# Side-chain preferences at an antibody interface with a helix-turn-helix domain-containing protein

The surface covered by this antibody Fv spans helices, strands and loops of its target, a helix-turn-helix domain-containing protein. The helical side is rich in lysine and polar residues, while the adjoining loops and strands place hydrophobic side chains beside an arginine and a glutamate. All structures and binding effects described here are computed, and none of the binders has been made or assayed.

Target sequence: MGTTNLNISVIDKRMLKQSEAASYTGLPIKHFKTACPVRPVELKQGTLLWDRRDIDLWIDDVKSGLVTDTRETILDRLG

Starting Fv: VH: QVQLQQSGPRLVRPSQTLSLTCAISGDSVSASDIEWNWIRQSPSRGLEWLGYTGYNGELENDYAVSVKSRITVNPDTSRNQFTLQLNSVTPEDTALYYCARLGGDDAFEYWGQGTLVTVSS VL: QSALTQPASVSGSPGQSITISCTGTSSDIGKIYSVSWYQQHPDKAPKVLLYYVDRRASGVSSRFSGSKSGNTASLTISGLQAEDQADYHCSSISPELGLVFGGGTKLTVL

Computed backbone of the complex, before any changes:
Amino acid sequence: MGTTNLNISVIDKRMLKQSEAASYTGLPIKHFKTACPVRPVELKQGTLLWDRRDIDLWIDDVKSGLVTDTRETILDRLG
Amino acid sequence: QVQLQQSGPRLVRPSQTLSLTCAISGDSVSASDIEWNWIRQSPSRGLEWLGYTGYNGELENDYAVSVKSRITVNPDTSRNQFTLQLNSVTPEDTALYYCARLGGDDAFEYWGQGTLVTVSS
Amino acid sequence: QSALTQPASVSGSPGQSITISCTGTSSDIGKIYSVSWYQQHPDKAPKVLLYYVDRRASGVSSRFSGSKSGNTASLTISGLQAEDQADYHCSSISPELGLVFGGGTKLTVL
């Protein structure tokens, strides 16, 4: 860890290391590791990075209910 | 090059606390995206993950369910090391204890040399 | 016993290929990409071979490869050599159990 400078450069990163990817989703890293189905990309040997677009697609899938059959599940519980 | 050096007692009596230390060189115990783990190995249970400490913006810990009520893993940034404390040990805690570094690739590339701990009267 | 099931032992002759399986649940293997394989020689700490199912760690021979299908991850060793005789462990990250290891597989090279 280097010297901290108040010279923060805001770069819109697409490829995220694991902690950054977890932060992007708002999940604690231990939950990210088990909940996120996105396979990281190895841009350089030994360097695994998550493509933010793949995470966005995953989040969109979760929002649409693709993870569960919500209608069928609800009907079973009511019936 | 990252190296992990373990120290601690090799014999502990039942009901006492097992305490081990893992000194780190070539990396920092407070490094982001790194989890500092304890893993033990016995003939009956094989490799068994116990828990970790690490920094992901803030200090985090997680522990195996089997020992969660008895275990603490703490960093010591001033000495660049981390510790295991396992309370109320029984002979079933007899094992070879390793510290290990889990990187952002979720792999244990660096391990300590191992400490065989015997719990007996 | 272990959440991940490995065969207790496998054997092969020099030059052959062998495969060691690691089976868990959907949540422990099927949906998990953080699957690793470790080689352990007697009286030594484990050494990582593969991570993220099929990525080789630095310095690991291309004779070692990995895959996952359904709830089973596999380590394949091609061109088996005498020094491959060791114990092999798989691991994954479980939402219920945290980090888990398989029971281990003893590989004998005959």

Numbering is sequential along each chain and follows no antibody scheme. Binder residues are marked VH or VL.

In the starting model, VH meets the target's lysines with acidic residues: VH Asp33 pairs with Lys17, VH Asp62 with Lys30, and both VH Glu35 and VH Asp106 with Lys33. In VL, CDR-L3 lies against target Lys33 and Thr34, while CDR-L2 covers Arg39, Pro40, Glu42, Leu48 and Trp50. Each variant is compared with the baseline, the best design up to that point.

## 1. VH E35Q

Predicted binding is essentially unchanged by VH E35Q. In CDR-H1, the glutamate's salt bridge to target Lys33 becomes a hydrogen bond from glutamine. Elsewhere, VH Asp105 gains contact with target Leu48, and VL Tyr51 with Glu42. A neutral polar partner for the lysine appears sufficient here, and the starting design remains the baseline.

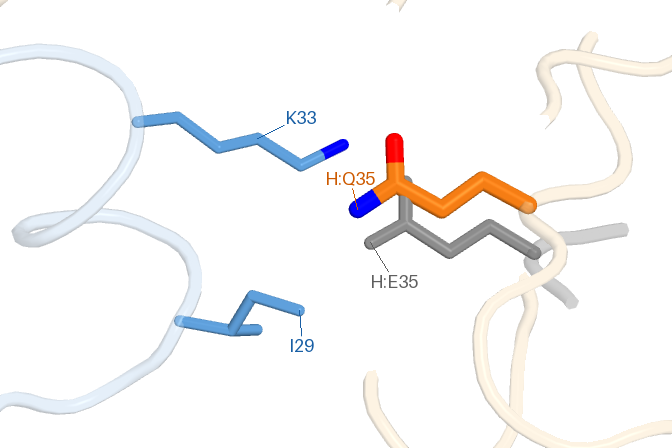
VH E35Q, with the old side chain in gray, the new one in orange, and target Ile29 and Lys33 in blue. Dashes in these pictures mark polar contacts in a single prediction; only those that persist from model to model count as bonds in the text.

## 2. VL P95T

The calculation is indifferent to VL P95T, which is not kept. Proline and threonine both rest against target Thr34, suggesting that this CDR-L3 contact does not depend on the rigid proline ring.

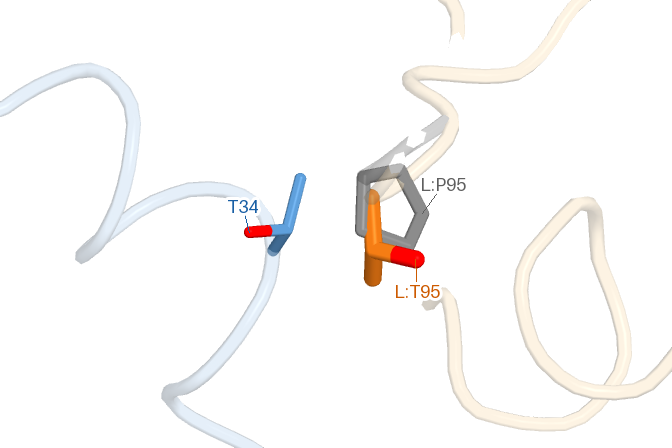
VL P95T beside target Thr34.

## 3. VH D33Q

With VH D33Q, predicted affinity is lower. The CDR-H1 aspartate lies against target Lys17 and Ser19, forming a salt bridge with the first and a hydrogen bond with the second. The variant cannot be placed reliably, so its contacts are unknown, but a longer, uncharged amide may be unable to serve both partners. Aspartate stays.

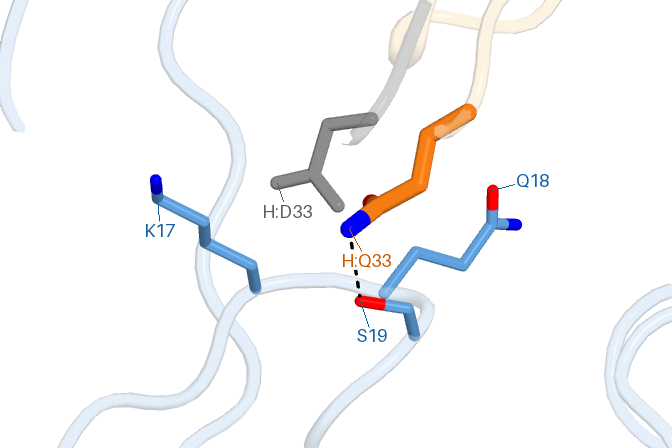
VH D33Q with target Lys17, Gln18 and Ser19.

## 4. VL I93Y

VL I93Y outperforms the starting design in silico and becomes the baseline. Isoleucine in CDR-L3 offers only nonpolar contact with target Lys33 and Thr34, whereas tyrosine both lies against Lys33 and hydrogen bonds to it. This plausibly suits lysine, whose aliphatic stem can rest on a ring while its amino group meets a hydroxyl. A hydrogen bond from VL Tyr51 to target Glu42 also appears, though it arises in the first two variants without evident benefit.

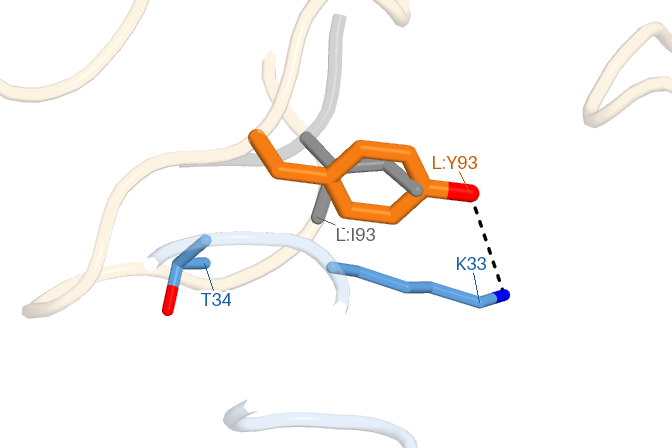
VL I93Y next to target Lys33 and Thr34.

## 5. VL Y51L

VL Y51L is computed to be roughly neutral. This framework tyrosine hydrogen bonds to target Glu42 and Gln45 and sits against Glu42 and Leu48, while leucine only grazes Leu48. The contacts do not explain why so much can be lost at so little cost. The baseline keeps tyrosine.

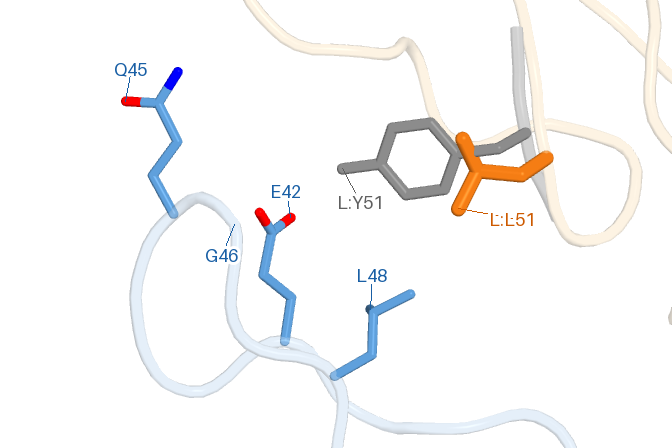
VL Y51L among target Glu42, Gln45, Gly46 and Leu48.

## 6. VH D106S

VH D106S leaves predicted affinity about where it was and is not adopted. The CDR-H3 aspartate hydrogen bonds to target Gln18 and pairs with Lys33. Serine scarcely reaches Gln18, and VL Tyr93 also loses its hydrogen bond to Lys33. New hydrogen bonds from VH Ser32 to target Lys17 and from VH Asp33 to the Ser19 backbone may compensate.

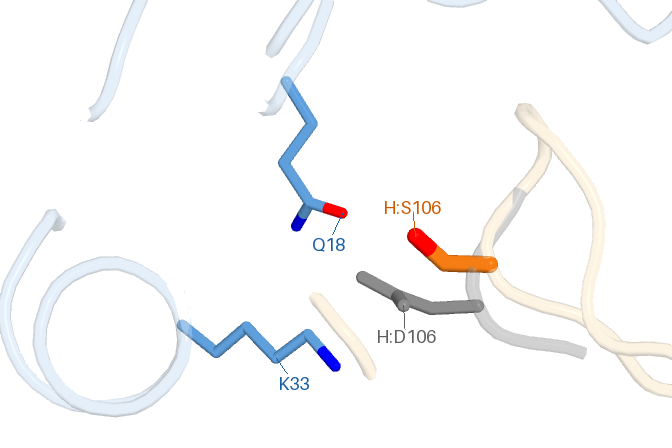
VH D106S with target Gln18 and Lys33.

## 7. VL D54Y

VL D54Y is strongly disfavored by the calculation. The CDR-L2 aspartate forms a salt bridge with target Arg39. Tyrosine still contacts and hydrogen bonds to that arginine, but the backbone hydrogen bond from VL Tyr52 to Arg39 disappears. The bulky ring probably disturbs the fit between the arginine and the loop, and the replacement is dropped.

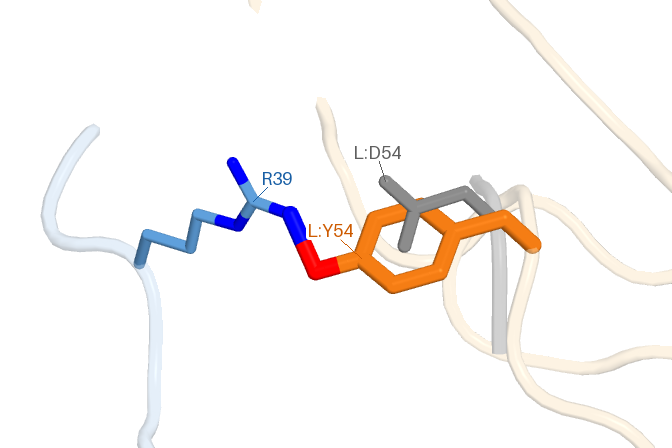
VL D54Y beside target Arg39.

## 8. VL D54Q

Predicted binding is reduced by VL D54Q, so the baseline stands. The salt bridge to target Arg39 gives way to a marginal contact, and the Fv shifts on the target. VL Tyr33 and VL Tyr52 lose their interactions with Arg39, and VH Asp106 loses its hydrogen bond to Gln18. New contacts with target Cys36 and Gly46 apparently do not make up for this. Glutamine, although polar, may be too long for the site.

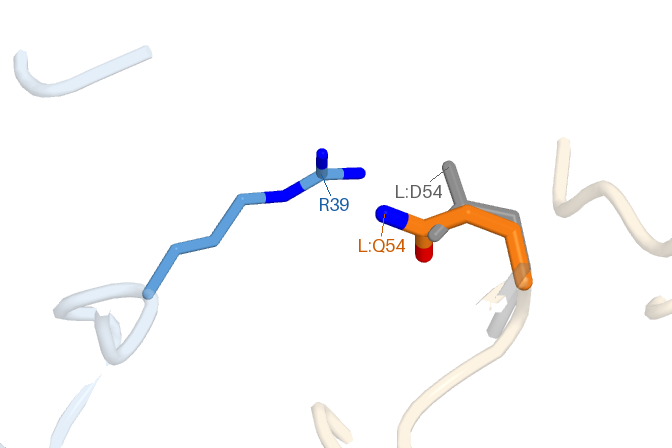
VL D54Q with target Arg39.

## 9. VL D54K

The VL D54K variant underperforms by a wide margin in silico and is set aside. No dependable model of its complex emerges. A likely reason for the decline is that lysine puts a long, positively charged side chain where aspartate had paired with target Arg39.

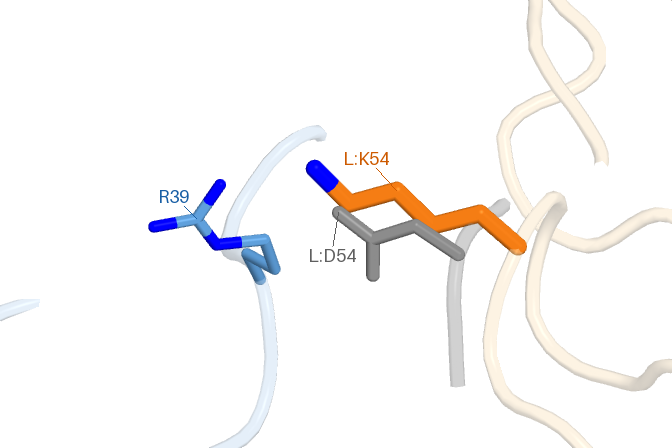
VL D54K next to target Arg39.

## 10. VL Y52D

Predicted affinity is much lower with VL Y52D. The CDR-L2 tyrosine covers target Pro40, Leu48 and Trp50, while its backbone hydrogen bonds to Arg39. The variant's binding geometry is uncertain, but a small carboxylate would be expected to cover this hydrophobic patch poorly and to be costly to bury. Tyrosine is retained.

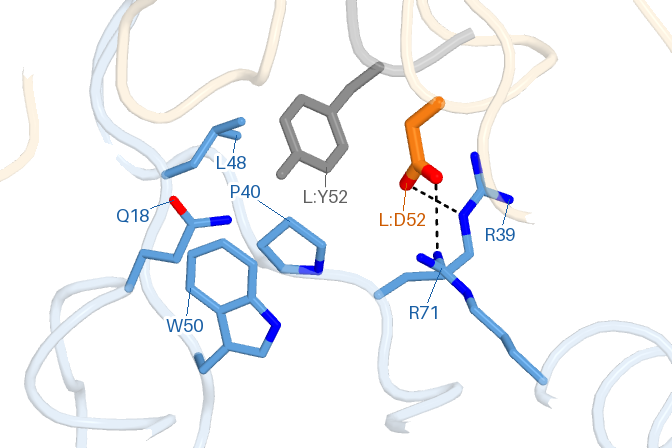
VL Y52D with target residues including Arg39, Pro40, Leu48 and Trp50.

## 11. VL D54R

VL D54R is computed to be highly unfavorable and is not carried forward. It removes the acidic partner of target Arg39, and the complex cannot be modelled with confidence. As with lysine, excess length and charge repulsion are plausible causes that this replacement cannot separate.

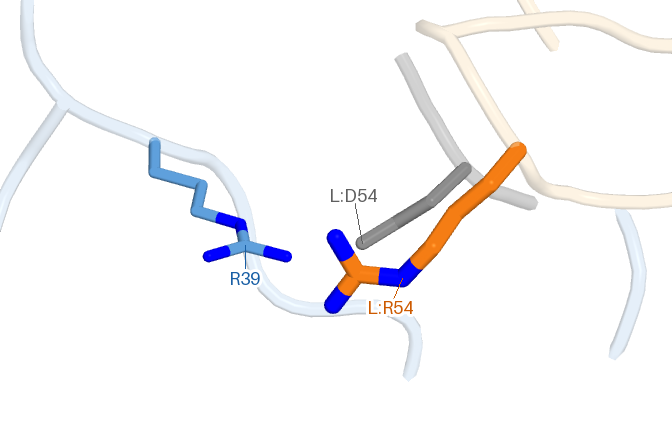
VL D54R alongside target Arg39.

## 12. VL R55Y

VL R55Y is favored by the calculation and joins VL I93Y in the baseline. The original CDR-L2 arginine forms a salt bridge with target Glu42 but also sits near the like charge of Arg39. Tyrosine lies against Arg39, Glu42 and Leu48 and hydrogen bonds to the Pro40 backbone. Relief of repulsion and broader packing together seem to outweigh the lost ion pair, as might be expected where the target presents opposite charges close together.

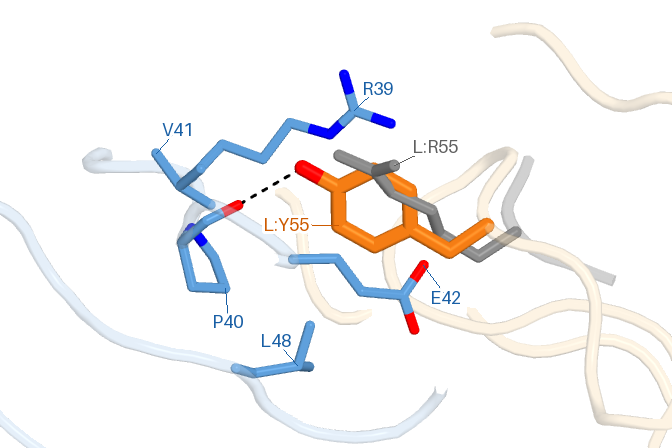
VL R55Y among target Arg39, Pro40, Val41, Glu42 and Leu48.

## 13. VL P95I

VL P95I performs on a par with the baseline in silico and is not kept. Proline now only brushes target Thr34, and isoleucine makes similarly glancing contacts with His31, Thr34 and Arg77. Together with the threonine variant, this suggests a tolerant position at the rim of the interface.

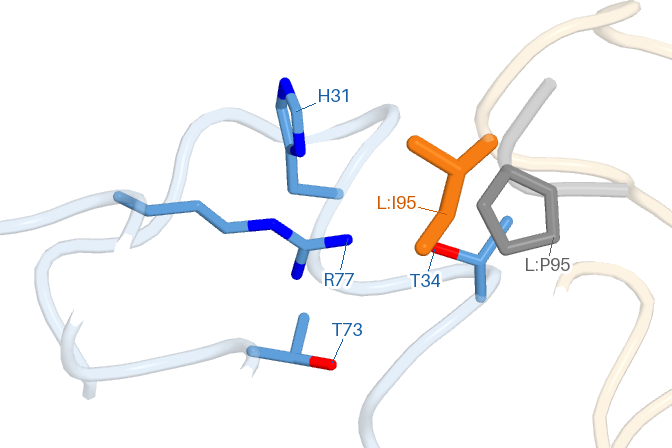
VL P95I with target His31, Thr34, Thr73 and Arg77.

## 14. VH D106M

Little changes in predicted binding with VH D106M. Methionine trades the hydrogen bond to target Gln18 and the salt bridge to Lys33 for packing against Gln18 and Leu48. Main-chain hydrogen bonds form between VH Gly104 and target Leu48 and between VH Asp105 and target Gly46, while losses include the hydrogen bond from VL Tyr93 to Lys33. As with serine, rearranged contacts appear to offset the missing charge. The baseline retains aspartate.

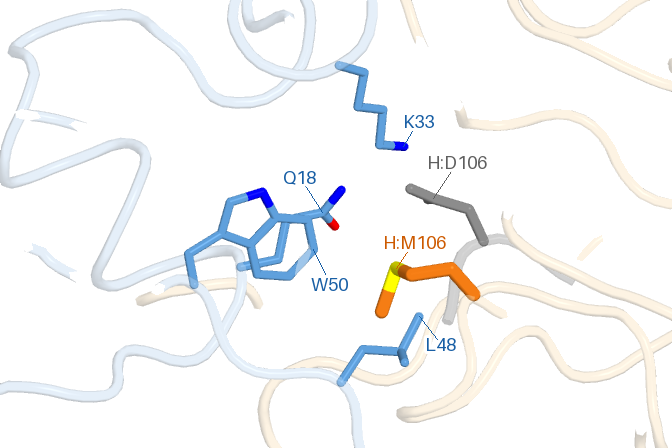
VH D106M among target Gln18, Lys33, Leu48 and Trp50.

## 15. VL I32L

Predicted binding is improved by VL I32L, which enters the baseline. Isoleucine in CDR-L1 only skims target Lys33, Thr34 and Cys36, whereas leucine settles against Thr34. Neighboring VL Lys31 now contacts target Ala35 and hydrogen bonds to its backbone, and VL Tyr55 gains contact with Pro40, although VL Tyr33 leaves Pro37. Moving the side-chain branch one carbon outward may let the loop fit the end of the helix more closely.

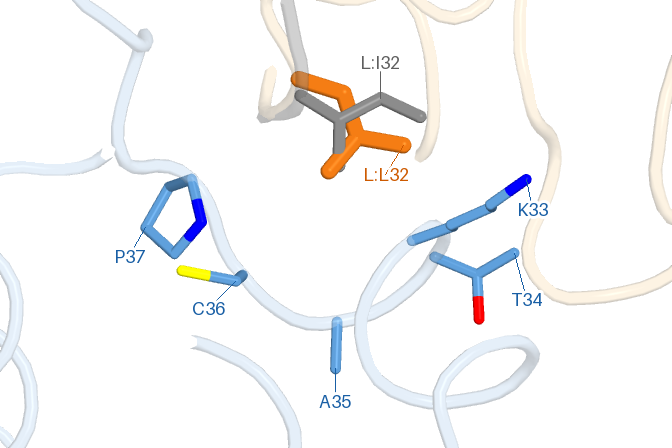
VL I32L beside the target segment from Lys33 to Pro37.

## 16. VL D54S

VL D54S is neither favored nor disfavored by the calculation, and aspartate stays. Serine replaces the salt bridge to target Arg39 with a hydrogen bond, with no contacts lost elsewhere. Negative charge therefore seems dispensable, at least in this baseline, which no longer has arginine at VL position 55. Taken with the tyrosine, glutamine, lysine and arginine variants, the result points to a preference for short polar side chains.

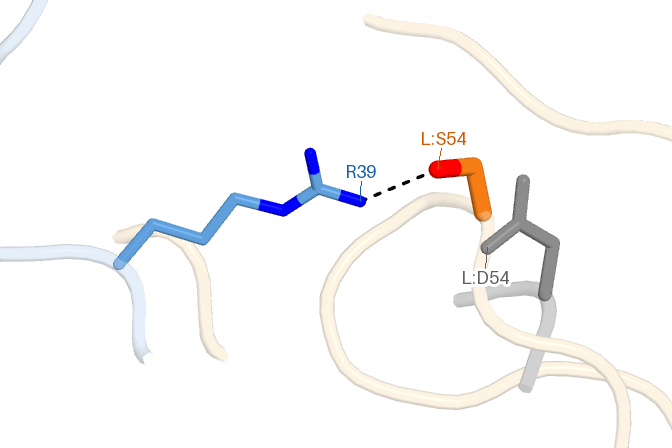
VL D54S with target Arg39.

## 17. VH N56Q

Predicted affinity holds roughly steady with VH N56Q, and the baseline is unaltered. Either amide at this CDR-H2 position rests on target Ile29, so the extra methylene appears to add little. VL Tyr55 loses its packing against target Pro40 without evident cost.

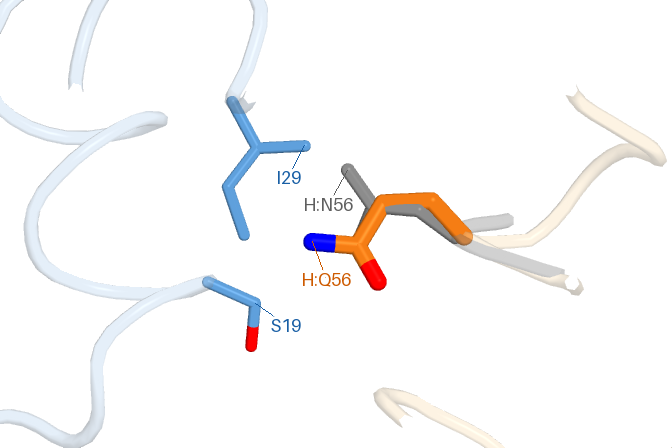
VH N56Q with target Ser19 and Ile29.

## The resulting design and the target's preferences

The best design carries VL I32L/R55Y/I93Y with VH unchanged. It far outperforms the starting Fv in silico, and its interface is predicted with confidence.

Final Fv: VH: QVQLQQSGPRLVRPSQTLSLTCAISGDSVSASDIEWNWIRQSPSRGLEWLGYTGYNGELENDYAVSVKSRITVNPDTSRNQFTLQLNSVTPEDTALYYCARLGGDDAFEYWGQGTLVTVSS VL: QSALTQPASVSGSPGQSITISCTGTSSDIGKLYSVSWYQQHPDKAPKVLLYYVDYRASGVSSRFSGSKSGNTASLTISGLQAEDQADYHCSSYSPELGLVFGGGTKLTVL

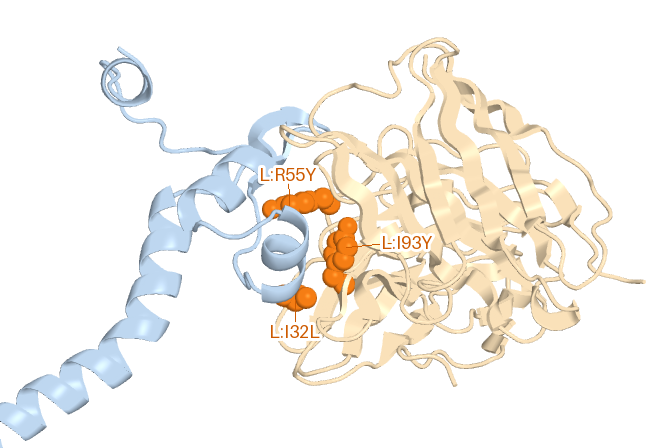
The final complex, with the target in pale blue, the binder in pale orange, and the VL I32L/R55Y/I93Y side chains as orange spheres.

Over the target's strands and loops, the predictions favor an aromatic CDR-L2. VL Tyr52 covers the hydrophobic patch of Pro40, Leu48 and Trp50, and VL Tyr55 provides a neutral ring against both Arg39 and Glu42. Between them, VL position 54 is best served by a short polar partner for Arg39, either aspartate or serine.

On the helical side, they favor VH Asp33 against target Lys17 and Ser19, VL Tyr93 for combined packing and hydrogen bonding at Lys33, and VL Leu32 against Thr34. VH positions 35, 56 and 106 and VL positions 51 and 95 tolerate the single replacements examined, even some that remove a salt bridge, so a modelled contact is not necessarily a required one.

The calculations argue against long, bulky or positively charged side chains at VL position 54, against exchanging the ring of VL Tyr52 for a small acid, and against replacing VH Asp33 with a longer neutral amide. More broadly, they favor keeping positive charge away from target Arg39 and keeping the hydrophobic surface beside it covered.